Target, the Arf-GAP domain of Xenopus laevis Arf-GAP with GTPase, ANK repeat and PH domain-containing protein 1: ALALQSIRNLPGNSHCVDCDAQSPDWASLNLGALMCIECSGIHRNLGTHLSRVRSLDLDDWPPELIKVMSAIGNELANSVWEGSSQGHVKPCSESPREEKERWIRAKYEQRLFLSPLPCRD

Starting nanobody (VHH), numbered sequentially along the chain: EVKLVESGGGLVQPGGSLRLSCAASGFTIPDYFVGWYRQTPGKQRDLVADIIDHMDSQYGDSVKGRFTISRDNTKNTVYLQMNSLKPEDTAVYYCAAHTTVHSGLKYWGQGTQVTVSS

Modelled complex:
Amino acid sequence: ALALQSIRNLPGNSHCVDCDAQSPDWASLNLGALMCIECSGIHRNLGTHLSRVRSLDLDDWPPELIKVMSAIGNELANSVWEGSSQGHVKPCSESPREEKERWIRAKYEQRLFLSPLPCRD
Amino acid sequence: EVKLVESGGGLVQPGGSLRLSCAASGFTIPDYFVGWYRQTPGKQRDLVADIIDHMDSQYGDSVKGRFTISRDNTKNTVYLQMNSLKPEDTAVYYCAAHTTVHSGLKYWGQGTQVTVSS
Repeated sequence: ALALQSIRNLPGNSHCVDCDAQSPDWASLNLGALMCIECSGIHRNLGTHLSRVRSLDLDDWPPELIKVMSAIGNELANSVWEGSSQGHVKPCSESPREEKERWIRAKYEQRLFLSPLPCRD
Repeated sequence: EVKLVESGGGLVQPGGSLRLSCAASGFTIPDYFVGWYRQTPGKQRDLVADIIDHMDSQYGDSVKGRFTISRDNTKNTVYLQMNSLKPEDTAVYYCAAHTTVHSGLKYWGQGTQVTVSS
């Protein structure tokens, strides 16, 4: 409970990683990111190799998964996954599902928005 | 008030089938997440299957291909069809729901026992 609240408080985790809806309650274990329920539905269709979806409120959370979620968060995830929008417009919470799905597939299946990997110090 | 009632559990032989039902009152299933979880003594609760709307479902790896989640909007009920049951499927099965997209309340049913043994 306290550890999960710490996850919710990470930078960027107050809003869905994909559409900025407030107070996301769903997690992608692969991405270390939080998302709203509608985006989580779309993630179910990506396949578990790209996104394994779990609920912060309903699922049990072993310590190793808590560590993964605590180490990443939406701000860090999007620094990689949304490095450049390539002229696309990121959907908002009120966007139609079709627009969210196109964005989510472009982002994670096509990797269209990836930033270059940072150079090592 | 929102209530979830599971039914359909029981004793079944290996290879058999059961159909679990989760009847909801106080909300409409198409607007909500509904999922099935199971728990054996001494272990954490595992996701079995869940569904958002009529299209966005997922399954736990150990049940994929054997179990099917579905819903009947006219009865406000979500089903879990369990085929090819194995002894390791023995557990208490719980239905859970989340009531809104942004700040919903969560609800759990009381659970229904499924026992697979000869």

The structures and binding effects are computed, not measured, and may be mistaken.

## Step 1: I52H and K106Y

In the binder, Ile52 of CDR2 rests against target Ile37 and Arg44. Lys106 of CDR3 lies against target Asp57 and Leu58 and hydrogen-bonds to the Asp57 backbone. With histidine and tyrosine in their places, predicted binding is far weaker, so the starting design stays. The variant has no reliable placement on the target. Either ring may fit poorly where an aliphatic chain sat, but their effects cannot be separated.

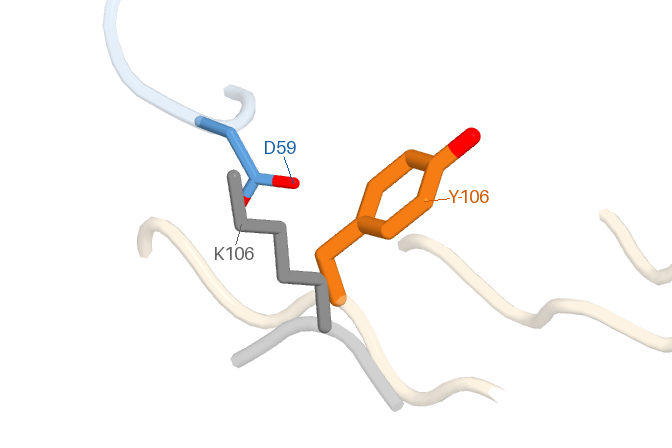
K106Y near target Asp59, with the old binder overlaid on the new pose (old side chain gray, new orange, target blue). Each close-up shows one of several predicted models, with close polar atoms joined by dashes; the discussion ignores those that don't recur across predictions.

## Step 2: I52T, D56S and S57T

All three mutations fall in CDR2. Ile52 meets target Ile37 and Arg44, and Ser57 grazes Arg44. Binder Asp56 touches target Gly41, hydrogen-bonds to Asn45 and forms a salt bridge with Arg97. Predicted binding weakens sharply, and the set is dropped. The new contacts are uncertain. Serine cannot replace the charge of Asp56, which is one plausible cause.

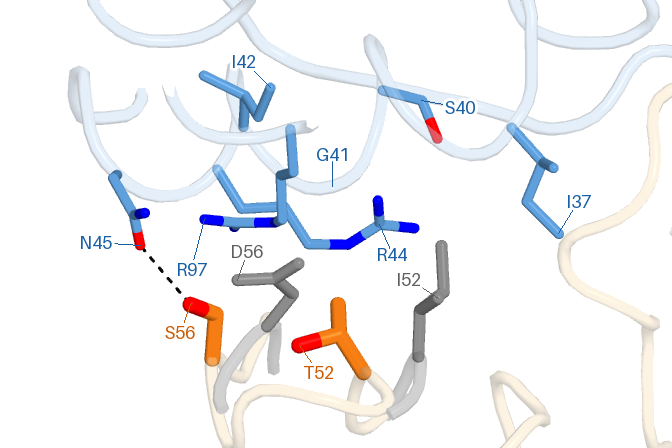
D56S and I52T with target Ile37, Gly41, Arg44, Asn45 and Arg97.

## Step 3: F33Q

The binder's Phe33, in CDR1, sits against target Trp26 and Leu58. Glutamine here gives much weaker predicted binding and is not kept. No dependable pose emerges, but a polar amide is probably a poor partner for these two hydrophobic side chains.

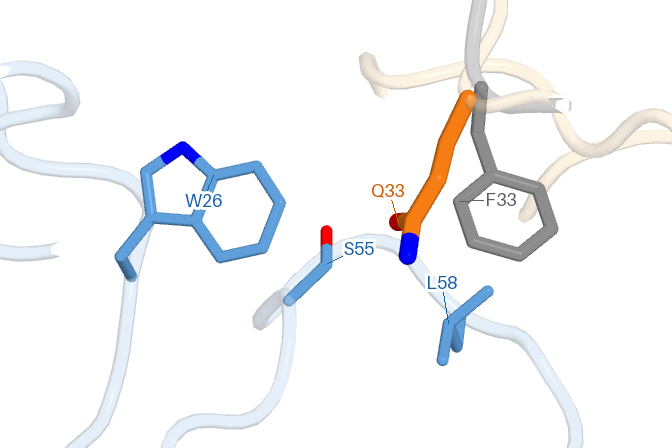
F33Q with target Trp26, Ser55 and Leu58, the old binder overlaid on the new pose.

## Step 4: D50E

Asp50 in CDR2 forms a salt bridge with target Arg44, and glutamate keeps the charge while adding one methylene. Predicted binding is far weaker, so aspartate stays. The bound arrangement is unresolved. Charge alone appears insufficient, perhaps because the longer chain carries the carboxylate past its best position for meeting the arginine.

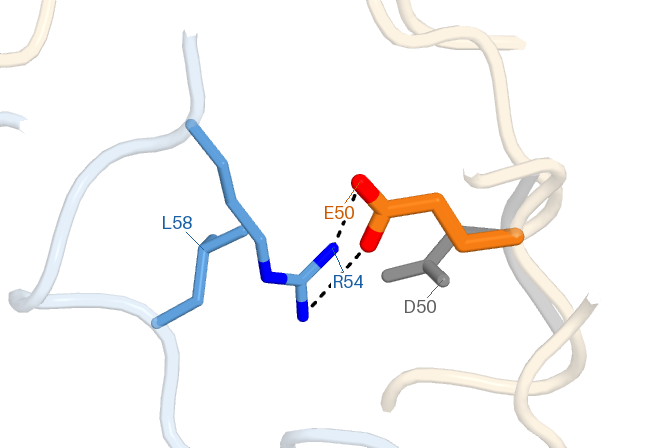
D50E with target Arg54 and Leu58, the old binder overlaid on the new pose.

## Step 5: D56Q, Q58L and H102M

Binder Asp56 engages target Gly41, Asn45 and Arg97. Gln58, also in CDR2, leans on target Arg44 and hydrogen-bonds to the Val53 backbone, while His102 in CDR3 has no lasting contact. Together the mutations greatly weaken predicted binding and are discarded. No trustworthy contacts can be assigned, though removing both a charge and a hydrogen-bonding group from the interface could explain the loss.

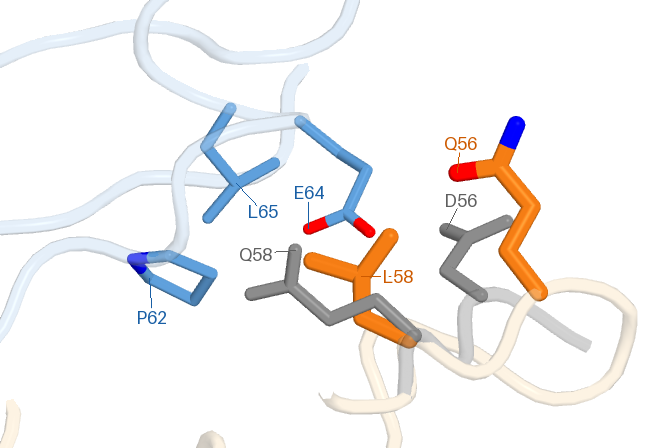
Q58L and D56Q with target Pro62, Glu64 and Leu65, the old binder overlaid on the new pose.

## Step 6: D50E and K106R

Both mutations preserve charge, at binder Asp50, paired with target Arg44, and binder Lys106, beside target Asp57 and Leu58. The result is far weaker predicted binding, and the starting nanobody remains the best design so far. The pose is uncertain. D50E causes a large loss alone, so this says little about arginine at position 106.

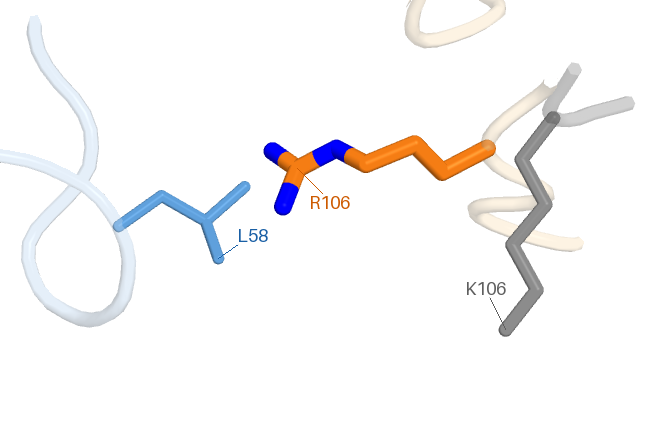
K106R near target Leu58, the old binder overlaid on the new pose.

## Step 7: H54Y and H98I

Two binder histidines change: His54 in CDR2, which has no consistent target contact, and His98 in CDR3, which just brushes target Asp57. Predicted binding is stronger, and both mutations are carried forward. Ile98 now lies against target Leu58, while Tyr54 still lacks a steady partner. Extra hydrophobic cover for that leucine is the likelier reason, although neither mutation is tested alone.

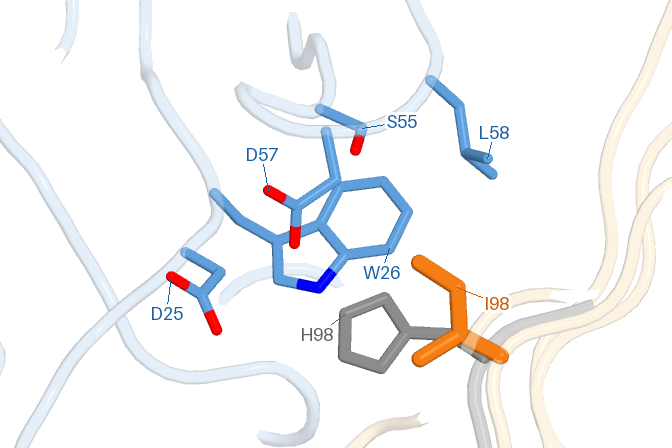
H98I with target Asp25, Trp26, Ser55, Asp57 and Leu58.

## Step 8: Q58S

Serine shortens binder Gln58, which lies along target Arg44 and hydrogen-bonds to the Val53 backbone. Against the best design so far, predicted binding is much weaker, and glutamine is retained. The variant cannot be placed with confidence. Serine can form hydrogen bonds, but it probably lacks the reach to make this one or to cover the arginine.

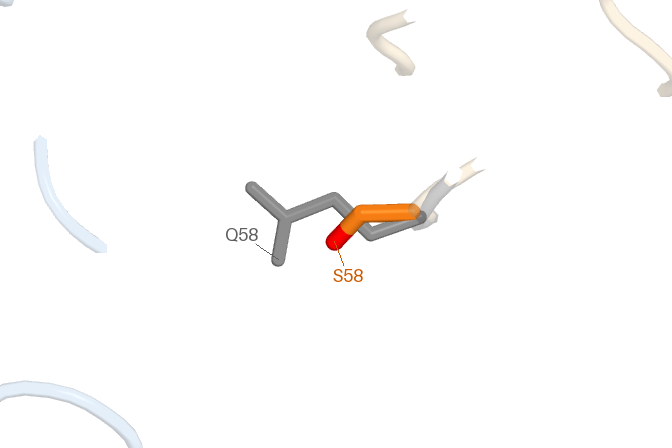
Q58S, the old binder overlaid on the new pose, with no target residue close enough to draw.

## Step 9: K106Y

In the best design so far, Lys106 rests against target Asp57 and Leu58. Changing it alone to tyrosine makes predicted binding far weaker, so lysine stays. No clear pose results. The loss may reflect a missing positive charge beside an acidic target loop, or a rigid ring replacing a flexible chain. This mutation could therefore account for step 1 without any harm from I52H.

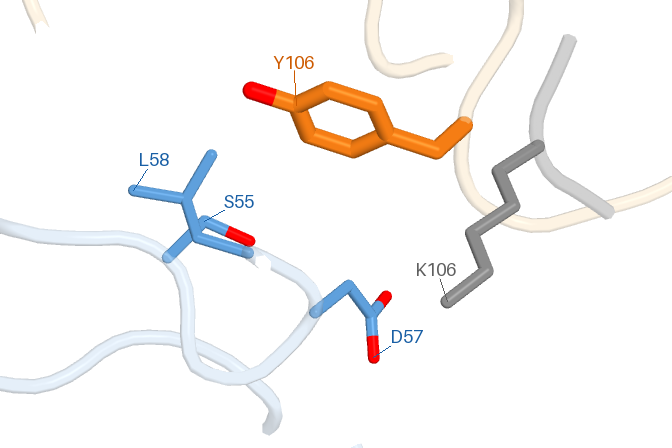
K106Y with target Ser55, Asp57 and Leu58.

## Step 10: F33L and D56I

Binder Phe33 contacts target Trp26 and Leu58, and binder Asp56 contacts target Gly41, Asn45 and Arg97. With both replaced by branched hydrophobic residues, predicted binding becomes much weaker, and the pair is dropped. The new contacts are unreliable. Leucine keeps position 33 hydrophobic, whereas isoleucine can make neither polar interaction of Asp56, so D56I is the more suspect.

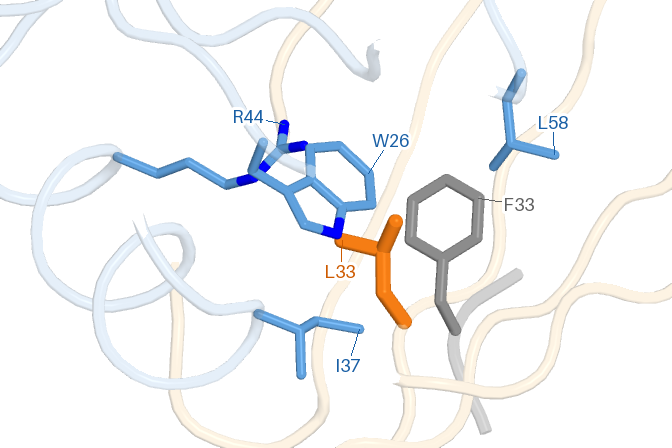
F33L with target Trp26, Ile37, Arg44 and Leu58.

## Step 11: D56S and Q58M

These CDR2 mutations replace Asp56, the partner of target Asn45 and Arg97, and Gln58, the partner of target Arg44 and Val53. Far weaker predicted binding follows, and neither is kept. The complex has no well-defined arrangement. Methionine has roughly the length of glutamine but lacks its amide, so the backbone hydrogen bond is presumably lost along with the Asp56 salt bridge.

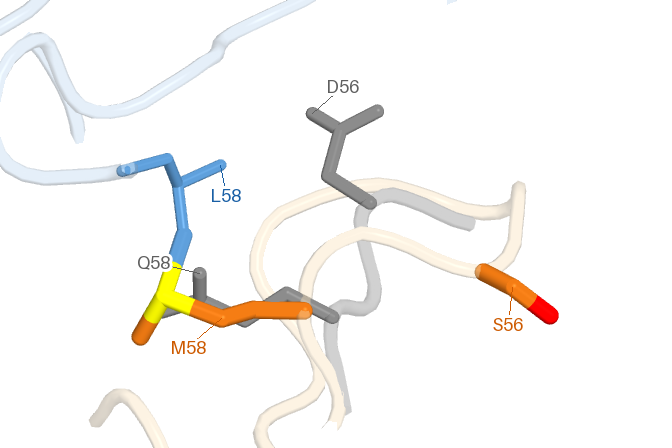
D56S and Q58M with target Leu58, the old binder overlaid on the new pose.

## Step 12: D50S and K106F

Two binder charges are removed, those of Asp50, which pairs with target Arg44, and Lys106, which touches target Asp57 and Leu58. Predicted binding weakens greatly, leaving the step 7 design in place. There is no reliable pose to inspect. Both positions have proved sensitive to single mutations, so either change could be responsible.

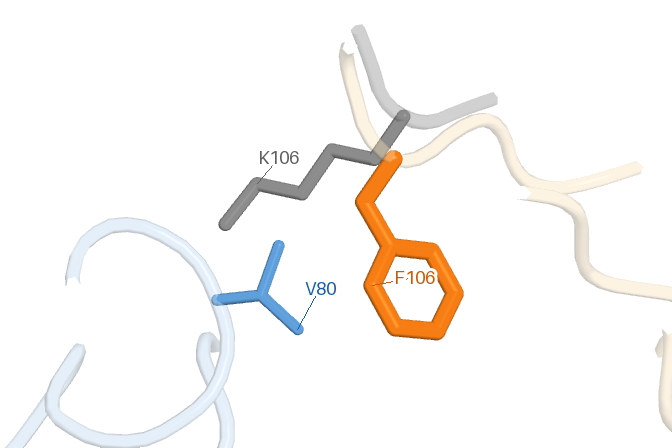
K106F near target Val80, the old binder overlaid on the new pose.

## Step 13: F33L and T99S

Binder Phe33 sits against target Trp26 and Leu58, while Thr99 in CDR3 has no regular contact. The pair gives stronger predicted binding and joins the best design so far. Leu33 keeps the contact with target Trp26 but gives up Leu58, and Ser99 lightly touches target Ile37. Elsewhere, binder Ile98 gains contact with target Asp57, and binder Ser103 hydrogen-bonds to target Asp25.

The smaller side chains may let CDR3 settle closer, though the credit cannot be divided. Leucine is tolerated at position 33 here, which adds to the suspicion of D56I in step 10.

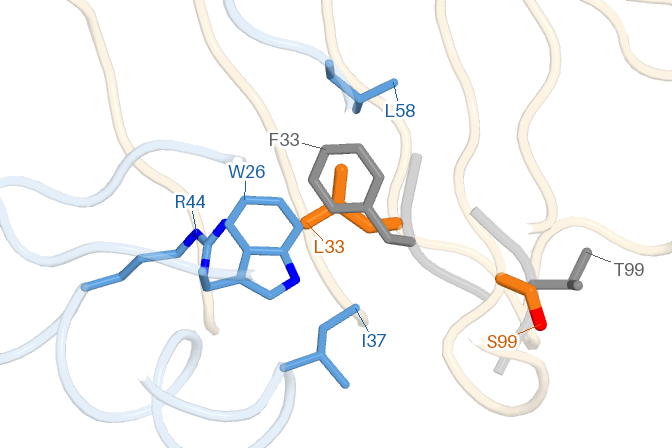
F33L and T99S with target Trp26, Ile37, Arg44 and Leu58.

## Step 14: I52T, S57T and T100V

At this point binder Ile52 rests on target Arg44, which binder Ser57 only skims, and Thr100 in CDR3 contacts target Ile37. Predicted binding strengthens, and all three mutations are kept. Each new residue has the same partner as before. Binder Tyr54 now reaches target Arg97, and binder Asp56 touches target Arg44. The Ser103 hydrogen bond disappears, as does the packing of binder Gln58 and Lys106 against target Val53 and Leu58, respectively.

Valine plausibly suits the hydrophobic Ile37 better than threonine does, but its effect is not isolated. I52T and S57T also appear in step 2, which points to D56S as the problem there, although the background differs.

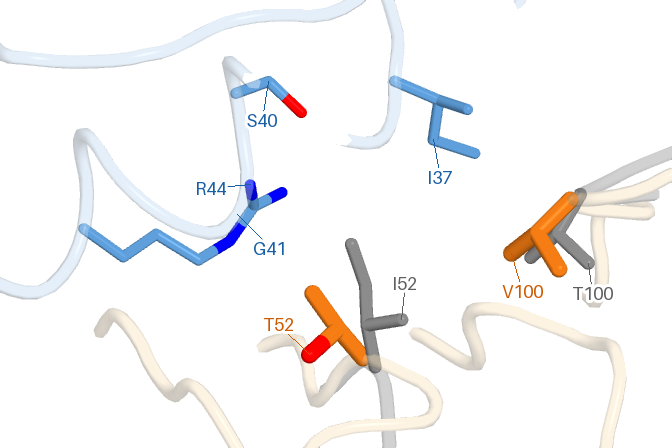
I52T and T100V with target Ile37, Ser40, Gly41 and Arg44.

## Step 15: D56N and Q58S

Binder Asp56 now contacts target Gly41, Arg44, Asn45 and Arg97, and binder Gln58 still meets target Arg44 and the Val53 backbone. With asparagine and serine, predicted binding is far weaker, so both are rejected. The placement is again uncertain. Asparagine cannot form the salt bridge, but Q58S is costly alone in step 8, so this does not establish a need for the charge.

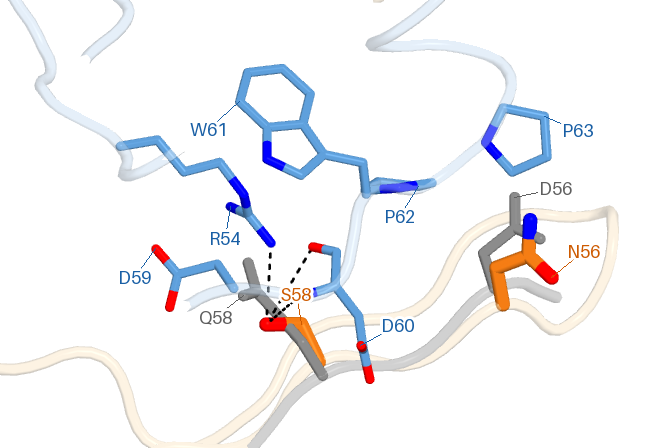
D56N and Q58S with target Arg54 and Asp59 through Pro63, the old binder overlaid on the new pose.

## Step 16: M55G

Met55 in CDR2 makes no persistent contact with the target. Removing its side chain leaves predicted binding slightly stronger, and the mutation is kept. Gly55 has no steady partner either, so the contacts do not explain the small gain.

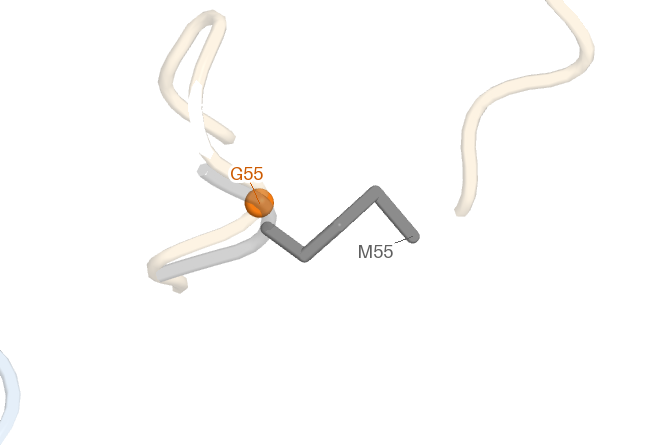
M55G, with no target residue close enough to draw.

## The final design

The overall best design carries F33L, I52T, H54Y, M55G, S57T, H98I, T99S and T100V. Its predicted binding is far stronger than that of the starting nanobody, and its interface is modelled with confidence.

Final sequence: EVKLVESGGGLVQPGGSLRLSCAASGFTIPDYLVGWYRQTPGKQRDLVADITDYGDTQYGDSVKGRFTISRDNTKNTVYLQMNSLKPEDTAVYYCAAISVVHSGLKYWGQGTQVTVSS

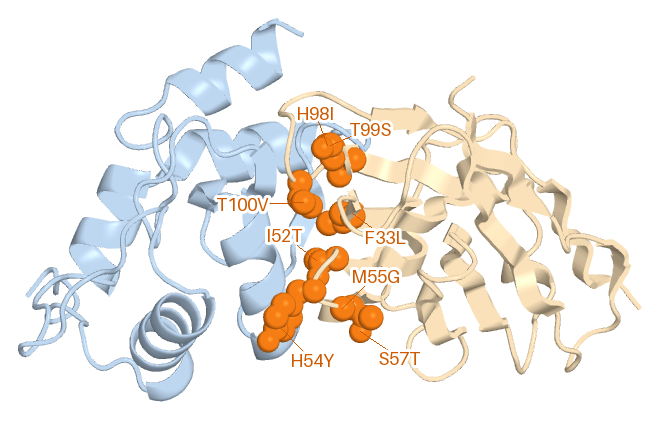
The final complex, with the target pale blue, the binder pale orange and side chains that differ from the start as orange spheres.

## What the predictions favor

Around target Arg44, Asn45, Val53 and Arg97, the predictions favor precisely sized polar side chains in CDR2. Binder Asp50 and Asp56 supply salt bridges, and Gln58 supplies a hydrogen bond to the target backbone. Glutamate at 50 and serine at 58 are each strongly disfavored alone. Every variant lacking Asp56 also fares poorly, although all carry other mutations. Binder Thr52 and Tyr54 add packing against the two arginines.

Target Trp26, Ile37 and Leu58 appear to prefer hydrophobic partners, provided by binder Leu33, Ala96, Ile98, Val100 and Trp108. Position 33 accommodates phenylalanine or leucine, but not glutamine. Beside target Asp57, the predictions favor lysine at binder position 106 and argue against an aromatic ring.

The binder framework also contributes, with Tyr37 meeting target Leu58 and Asp59, Gln44 and Arg45 meeting target Asp60, and Asp61 pairing with target Arg52. These contacts appear in both the starting and final models, but their tolerance of mutation is untested.